# Fitting a minibinder to a phosphohistidine phosphatase

The surface this binder covers is a patchwork of loops and helices, with a cluster of positive side chains, scattered acidic ones, and exposed prolines and aromatic rings. It belongs to our target, a phosphohistidine phosphatase from Bacteroidota.

Target sequence: MKQLIIFRHGKAEQNTMAIDDYDRELTERGKRNANDMGAFILKKAGVPDLILSSSAKRAHQTAIIAAKSIGYPENEIQTDQNLYFAPERWIMNVLSKLPDNINSCIFVGHNPGLTDLINSLGVQLDNLPTASTACFEFNVDSWREVSTDQANFKWLKIAKEL

Starting binder, a helical protein of 82 residues: NLLRLIDDPRFSPGDHERFLRWHRRYFRDYERSKRELGPDDPETRDYLDEAEEYLSNALHAAIVSPEEKEEILRELERIKRQ

Predicted complex (target, then binder):
Amino acid sequence: MKQLIIFRHGKAEQNTMAIDDYDRELTERGKRNANDMGAFILKKAGVPDLILSSSAKRAHQTAIIAAKSIGYPENEIQTDQNLYFAPERWIMNVLSKLPDNINSCIFVGHNPGLTDLINSLGVQLDNLPTASTACFEFNVDSWREVSTDQANFKWLKIAKEL
Amino acid sequence: NLLRLIDDPRFSPGDHERFLRWHRRYFRDYERSKRELGPDDPETRDYLDEAEEYLSNALHAAIVSPEEKEEILRELERIKRQ
């Protein structure tokens, strides 16, 4: 059985002419929400085998803060620049290549790819809000066997609901 | 637009228009929340932050004409002053 937790980065500081979008940092509320969502994930699903994140600052900070709440080592978080604004199909391709000894993965990323992924996994959603998560399970032994039509929806948690 | 696909493979066709649509929706929610809860209410600020996020994403999602780029940058500056 494989478990995927989809996690949109927390609220980031407003864009300015002086700051590249890639480098925008979380607001204090964004940090607080990431911390609270990490605690929720620990309670609901436990410690994951892998935290995989977009390398954009706001996504990586979200992953770091959530990992601390979960008790997941920061130095084991994996980042990938190709996940910055990755479309749904690229996210699925990366997931299909995960080692089979990884049974649970938290993926921290961006819209529209995350919202599109949730819809392709069978949950109608117009927009996944910042710092919010959705969990899916797949009754398979290998990540290469994961398909969008075989997902079992487990939960959707909006940051405001915490 | 095919030119957008060639220059930035991270975005699908139509992502630019989708980001603009999300921007407009969240800005509308901001204006409503500002009227009902006030401009400094955390929920009002959250809507404005999402509206700016998607407008910024539209700027980065595609290669746009210099004219459209300037228009988006002017709107981002206007939002920043809200």

Every structure here is predicted, and every outcome is a computed judgment of the interface, with nothing measured. Each variant is built on the current lead, the best design so far.

## 1. Aspartate 15 to asparagine

The binder's Asp15, in helix 2, grazes the target's Pro112. Where does an asparagine variant stand against the starting design?

Ahead in predicted binding, and it becomes the current lead. Asn15 also just grazes Pro112, and although contacts shift elsewhere, none clearly explains the gain.

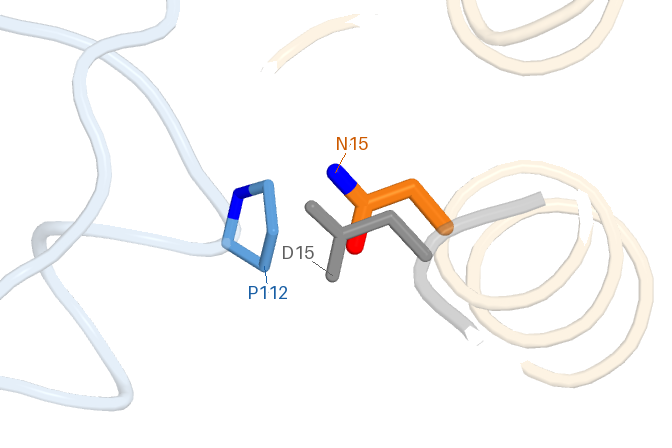
Aspartate 15 to asparagine beside Pro112, with the old side chain gray, the new one orange and target residues blue. Dashes in these pictures mark polar contacts in a single prediction; the discussion ignores those that don't recur across predictions.

## 2. Leucine 76 to valine

In helix 4, the binder's Leu76 rests against the target's Gln14 and makes a backbone hydrogen bond to it. Is valine worth pursuing?

No, it is predicted to bind worse. Val76 keeps the packing, but both it and the binder's Glu52 lose their hydrogen bonds to Gln14, which may explain the cost.

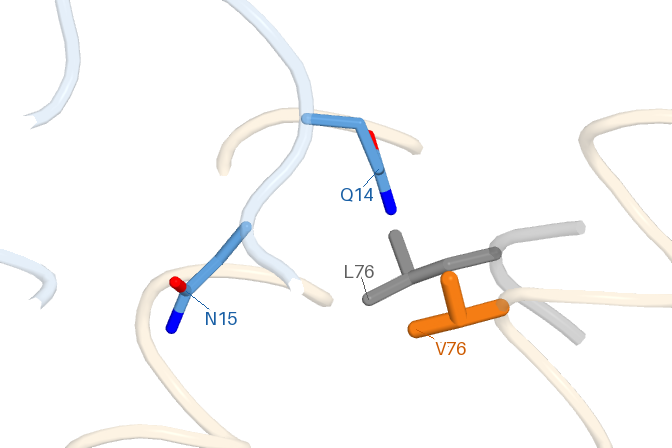
Leucine 76 to valine, with target Gln14 and Asn15.

## 3. Phenylalanine 19 to tryptophan and leucine 76 to isoleucine

The binder's Phe19, in helix 2, touches target Phe85, Asn111 and Pro112, while its Leu76 holds target Gln14. Do tryptophan and isoleucine together improve recognition?

No, predicted recognition worsens. Trp19 loses Asn111, and Ile76 touches Gln14 without the backbone hydrogen bond. Either mutation could be responsible.

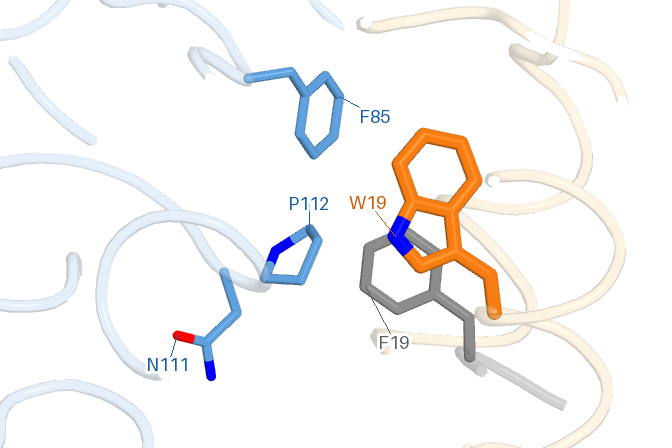
Phenylalanine 19 to tryptophan, with target Phe85, Asn111 and Pro112.

## 4. Leucine 76 to asparagine

The binder's Leu76 offers target Gln14 a nonpolar surface. Does polar asparagine make the binder less effective?

Yes, less effective in the prediction. Asn76 hydrogen-bonds to Gln14, but the packing goes, as does the binder's Glu52 hydrogen bond to it. Leucine's shape seems to suit this spot.

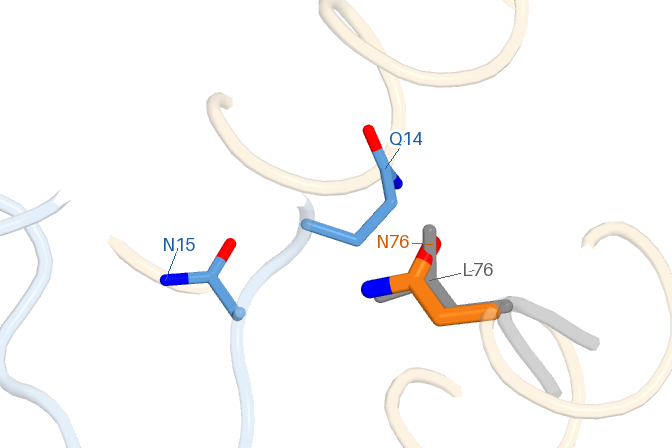
Leucine 76 to asparagine, with target Gln14 and Asn15.

## 5. Aspartate 46 to phenylalanine

The binder's Asp46, in helix 3, only brushes target Arg29 and Lys160. Is phenylalanine a gain, a loss or neutral?

A large predicted gain, and it joins the current lead. Phe46 lies against target Pro129, Ile158 and Lys160, probably covering nonpolar surface that aspartate could not. The binder's Trp22 also gains contact with target Asp126, and its Glu53 with target Thr130.

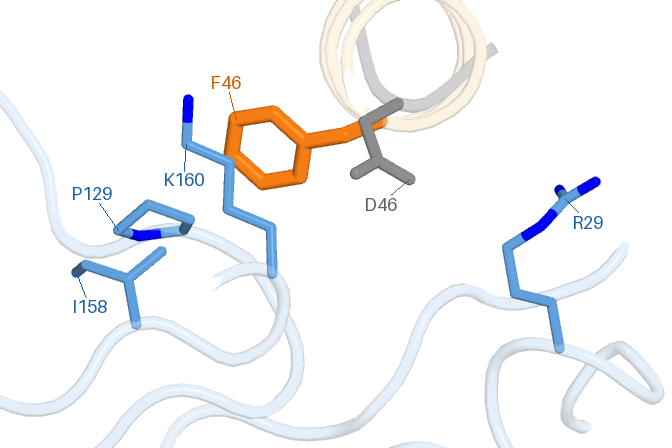
Aspartate 46 to phenylalanine, with target Arg29, Pro129, Ile158 and Lys160.

## 6. Glutamate 77 to isoleucine

The binder's Glu77, in helix 4, scarcely reaches target Gln14. How would you describe isoleucine's impact on binding?

Negligible, by the prediction, so Glu77 stays. Ile77 is just as peripheral, apparently too far out to matter.

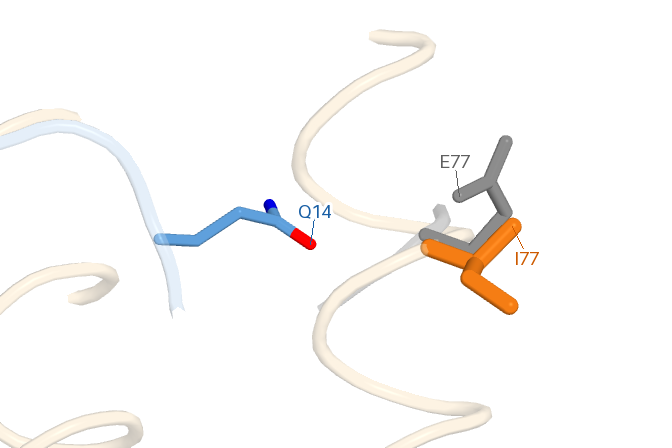
Glutamate 77 to isoleucine, with target Gln14.

## 7. Arginine 25 to glutamate and arginine 45 to tryptophan

The binder's Arg25, in helix 2, forms a salt bridge with target Asp126, while its Arg45, in helix 3, sits near the similarly charged target Arg29. Where does the double variant stand?

Ahead in predicted binding, and both mutations are kept. Trp45 leans on Arg29, while Glu25 puts a negative charge near Asp126. Relief at position 45 may outweigh the lost bridge, but neither mutation is tested alone.

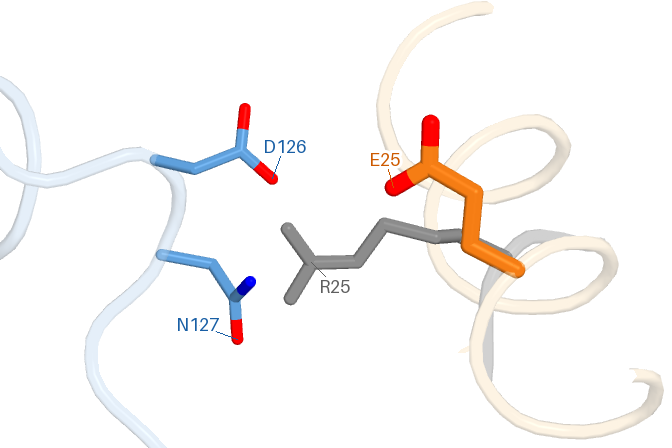
Arginine 25 to glutamate, with target Asp126 and Asn127.

## 8. Asparagine 15 to aspartate

The binder's Asn15 now rests on target Pro112. Is a return to aspartate worth pursuing?

Not for binding, which is predicted to be about the same, so Asn15 stays. Asp15 only skims Pro112. Asparagine's earlier advantage may depend on the surrounding design.

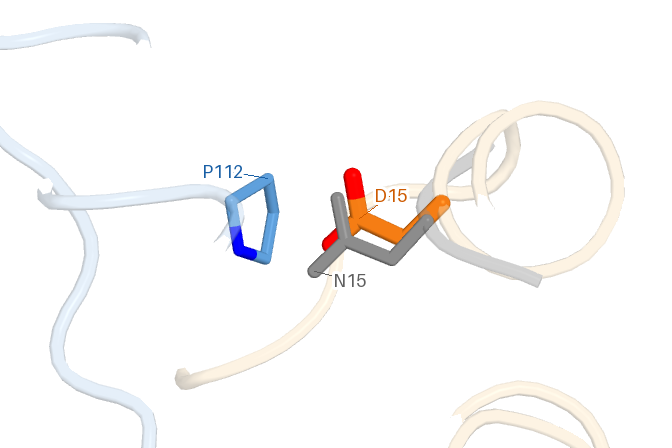
Asparagine 15 to aspartate, with target Pro112.

## 9. Histidine 60 to glutamate

The binder's His60, in helix 3, touches target Asp21, Tyr84 and Phe85 and hydrogen-bonds to Tyr84. Does glutamate improve recognition?

No, predicted recognition is essentially unaffected, and His60 stays. Glu60 loses the aromatic contacts and sits by the like-charged Asp21. A new hydrogen bond from binder Asn57 to target Arg8 may compensate.

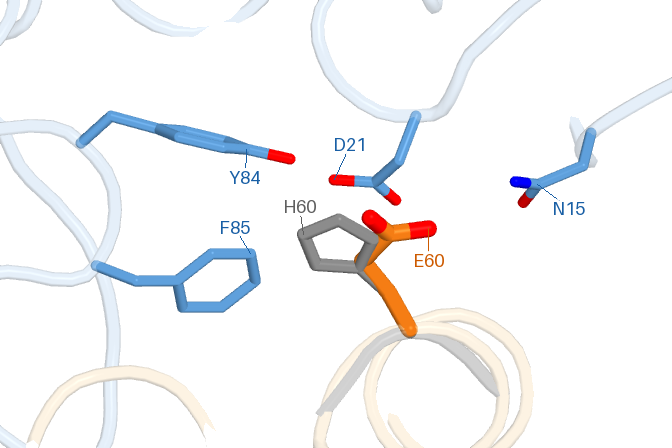
Histidine 60 to glutamate, with target Asn15, Asp21, Tyr84 and Phe85.

## 10. Arginine 21 to tryptophan

The binder's Arg21, in helix 2, pairs its charge with target Asp126. Does tryptophan make the binder less effective?

Yes, it is modelled as less effective. Trp21 finds no lasting partner, and the binder's Trp22 loses packing and a hydrogen bond with Asp126. The salt bridge probably helps organize this corner.

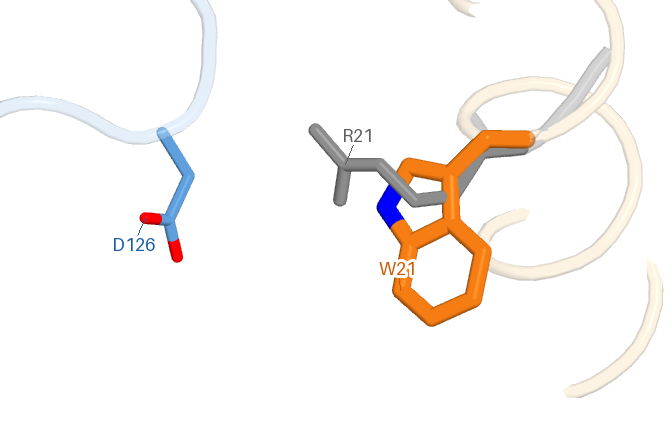
Arginine 21 to tryptophan, with target Asp126.

## 11. Glutamate 53 to lysine

The binder's Glu53, in helix 3, forms salt bridges with target Lys11, Arg24 and Arg58 and hydrogen-bonds to the backbone of target Ala12. Is lysine a gain, a loss or neutral?

A large predicted loss. The binder can no longer be placed on the target with confidence. Most likely the positive cluster repels lysine.

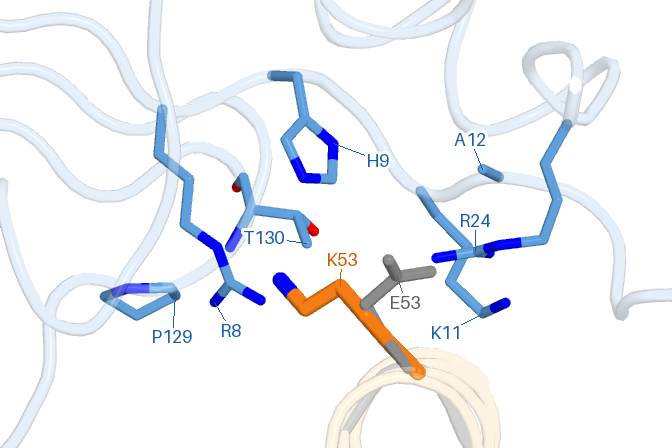
Glutamate 53 to lysine, laid onto the earlier design's pose, with target residues including Arg8, Lys11, Ala12 and Arg24.

## 12. Tyrosine 47 to methionine

The binder's Tyr47, in helix 3, makes glancing contact with target Lys160. What impact would you expect from methionine?

Negligible, as computed, and Tyr47 stays. Met47 hardly reaches Lys160 either, suggesting that neither contributes much.

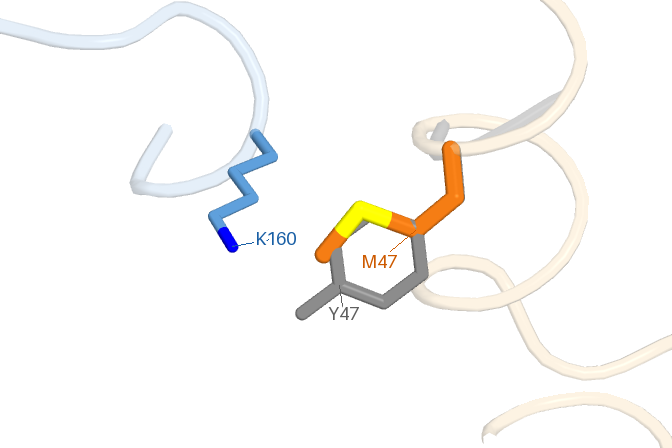
Tyrosine 47 to methionine, with target Lys160.

## 13. Arginine 18 to asparagine

The binder's Arg18, in helix 2, lies on target Pro112 and forms a salt bridge with target Asp116. Where does asparagine stand against the current lead?

Behind in predicted binding. Asn18 holds neither contact, and the binder's Phe19 loses target Phe85. Arginine's reach and charge probably both count.

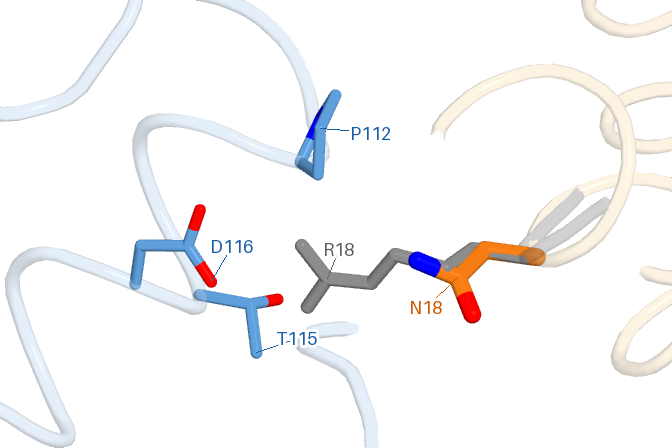
Arginine 18 to asparagine, with target Pro112, Thr115 and Asp116.

## 14. Glutamate 52 to lysine

The binder's Glu52, in helix 3, has a salt bridge to target Lys11 and a hydrogen bond to target Gln14. Is lysine worth pursuing?

No, it is predicted to bind far worse. Lys52 only brushes both partners, and the binder's Glu43 loses its bridge to target Lys160. Attraction to Lys11 has presumably become repulsion.

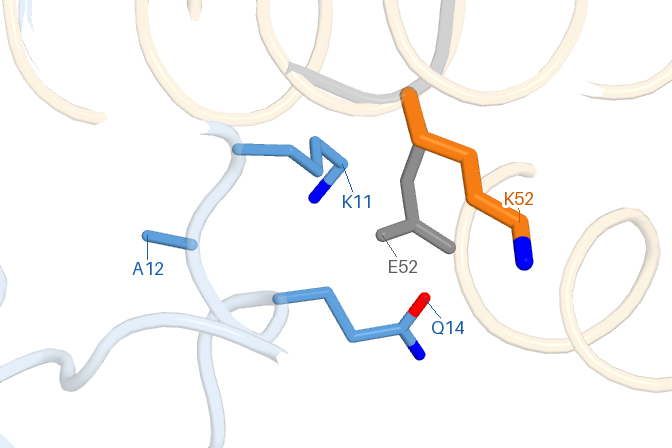
Glutamate 52 to lysine, with target Lys11, Ala12 and Gln14.

## 15. Glutamate 50 to glutamine

The binder's Glu50, in helix 3, forms a salt bridge with target Arg8 and hydrogen-bonds to target Thr130. Does glutamine improve recognition?

No, modelled recognition is about the same, and Glu50 stays. Gln50 loses the bridge but keeps the hydrogen bonds, while binder Asn57 picks up Arg8. The charge appears dispensable here.

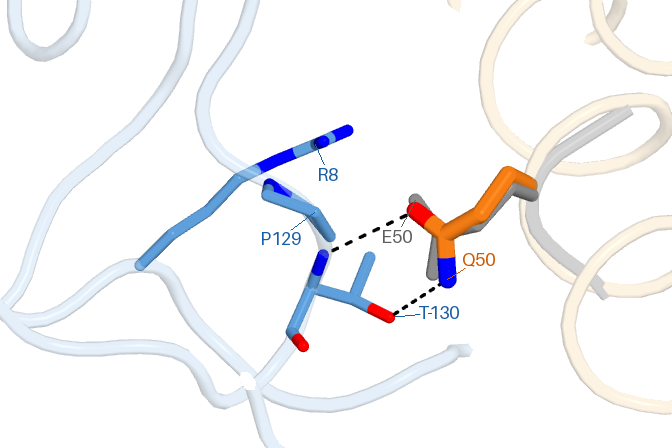
Glutamate 50 to glutamine, with target Arg8, Pro129 and Thr130.

## 16. Phenylalanine 46 to methionine

The binder's Phe46 covers target Pro129, Ile158 and Lys160. Does methionine make the binder less effective?

Yes, less effective as predicted. Met46 loses Ile158, and the binder's Arg21 loses its bridge to target Asp126. Despite new contacts elsewhere, a flexible chain seems to serve less well than a broad ring.

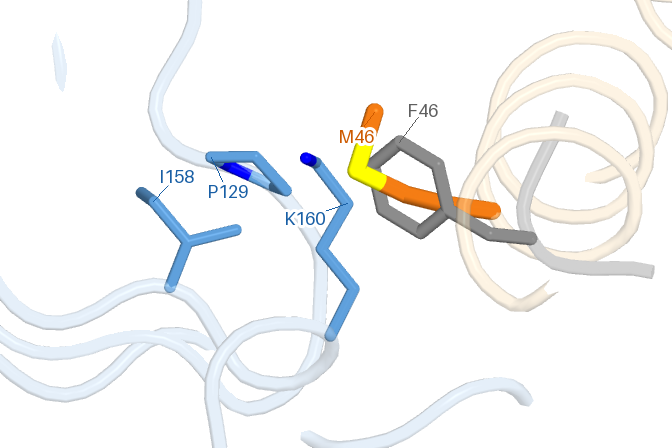
Phenylalanine 46 to methionine, with target Pro129, Ile158 and Lys160.

## 17. Tryptophan 45 to lysine

The binder's Trp45 rests against target Arg29. Is lysine a gain, a loss or neutral?

Neutral in the prediction, so Trp45 stays. Lys45 still touches Arg29 despite their like charges. This casts doubt on both the ring and charge relief as explanations for the seventh variant's gain.

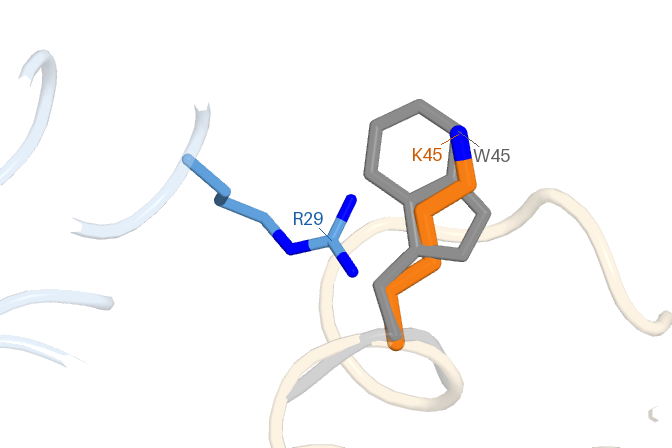
Tryptophan 45 to lysine, with target Arg29.

## 18. Glutamate 43 to arginine

The binder's Glu43, in helix 3, forms a salt bridge with target Lys160. How would you describe arginine's impact?

Negligible, the prediction suggests, and Glu43 stays. Arg43 makes no stable target contact, so the bridge probably adds little, as is common for charge pairs exposed to water.

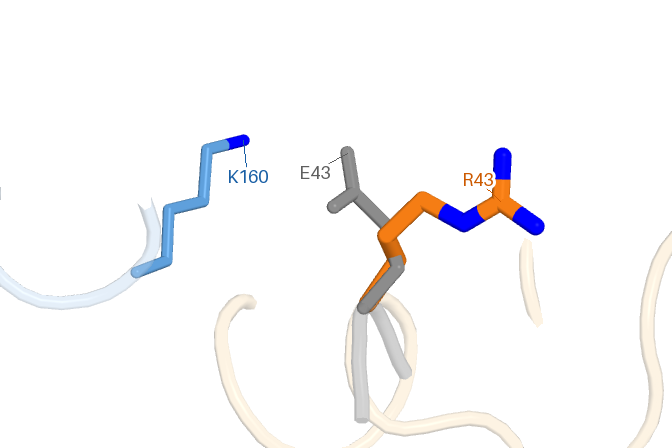
Glutamate 43 to arginine, with target Lys160.

## The resulting design

The best design is the seventh variant, with a confidently modelled interface and far better predicted binding than the start. It carries aspartate 15 to asparagine, arginine 25 to glutamate, arginine 45 to tryptophan and aspartate 46 to phenylalanine.

Final sequence: NLLRLIDDPRFSPGNHERFLRWHREYFRDYERSKRELGPDDPETWFYLDEAEEYLSNALHAAIVSPEEKEEILRELERIKRQ

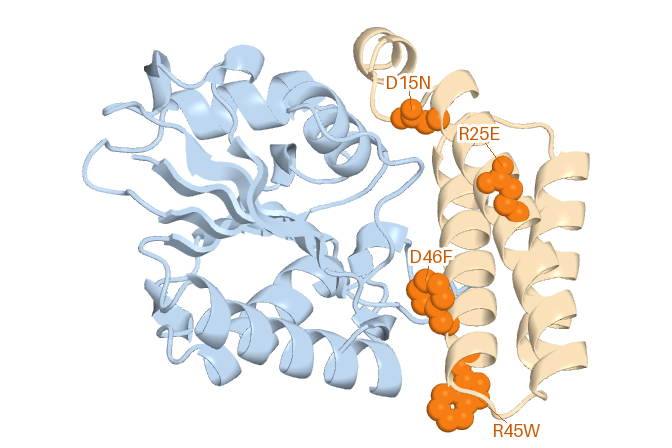
The final complex, with the target pale blue, the binder pale orange and side chains that differ from the start as orange spheres.

## What does this target want?

On binder helix 3, the predictions favor glutamates at 52 and 53, facing the target's Lys11, Arg24 and Arg58 cluster, and phenylalanine at 46, over target Pro129 and Ile158. On helix 2, they favor arginines at 18 and 21, reaching target Asp116 and Asp126. On helix 4, they favor leucine at 76, against target Gln14.

They argue most strongly against lysine at binder position 52 or 53, and also against giving up those arginines, the ring at 46 or the leucine at 76. Binder positions 43, 45, 47, 50, 60 and 77 tolerate the single mutations tried, even where a salt bridge is lost, so a modelled contact alone does not tell you how much a residue matters.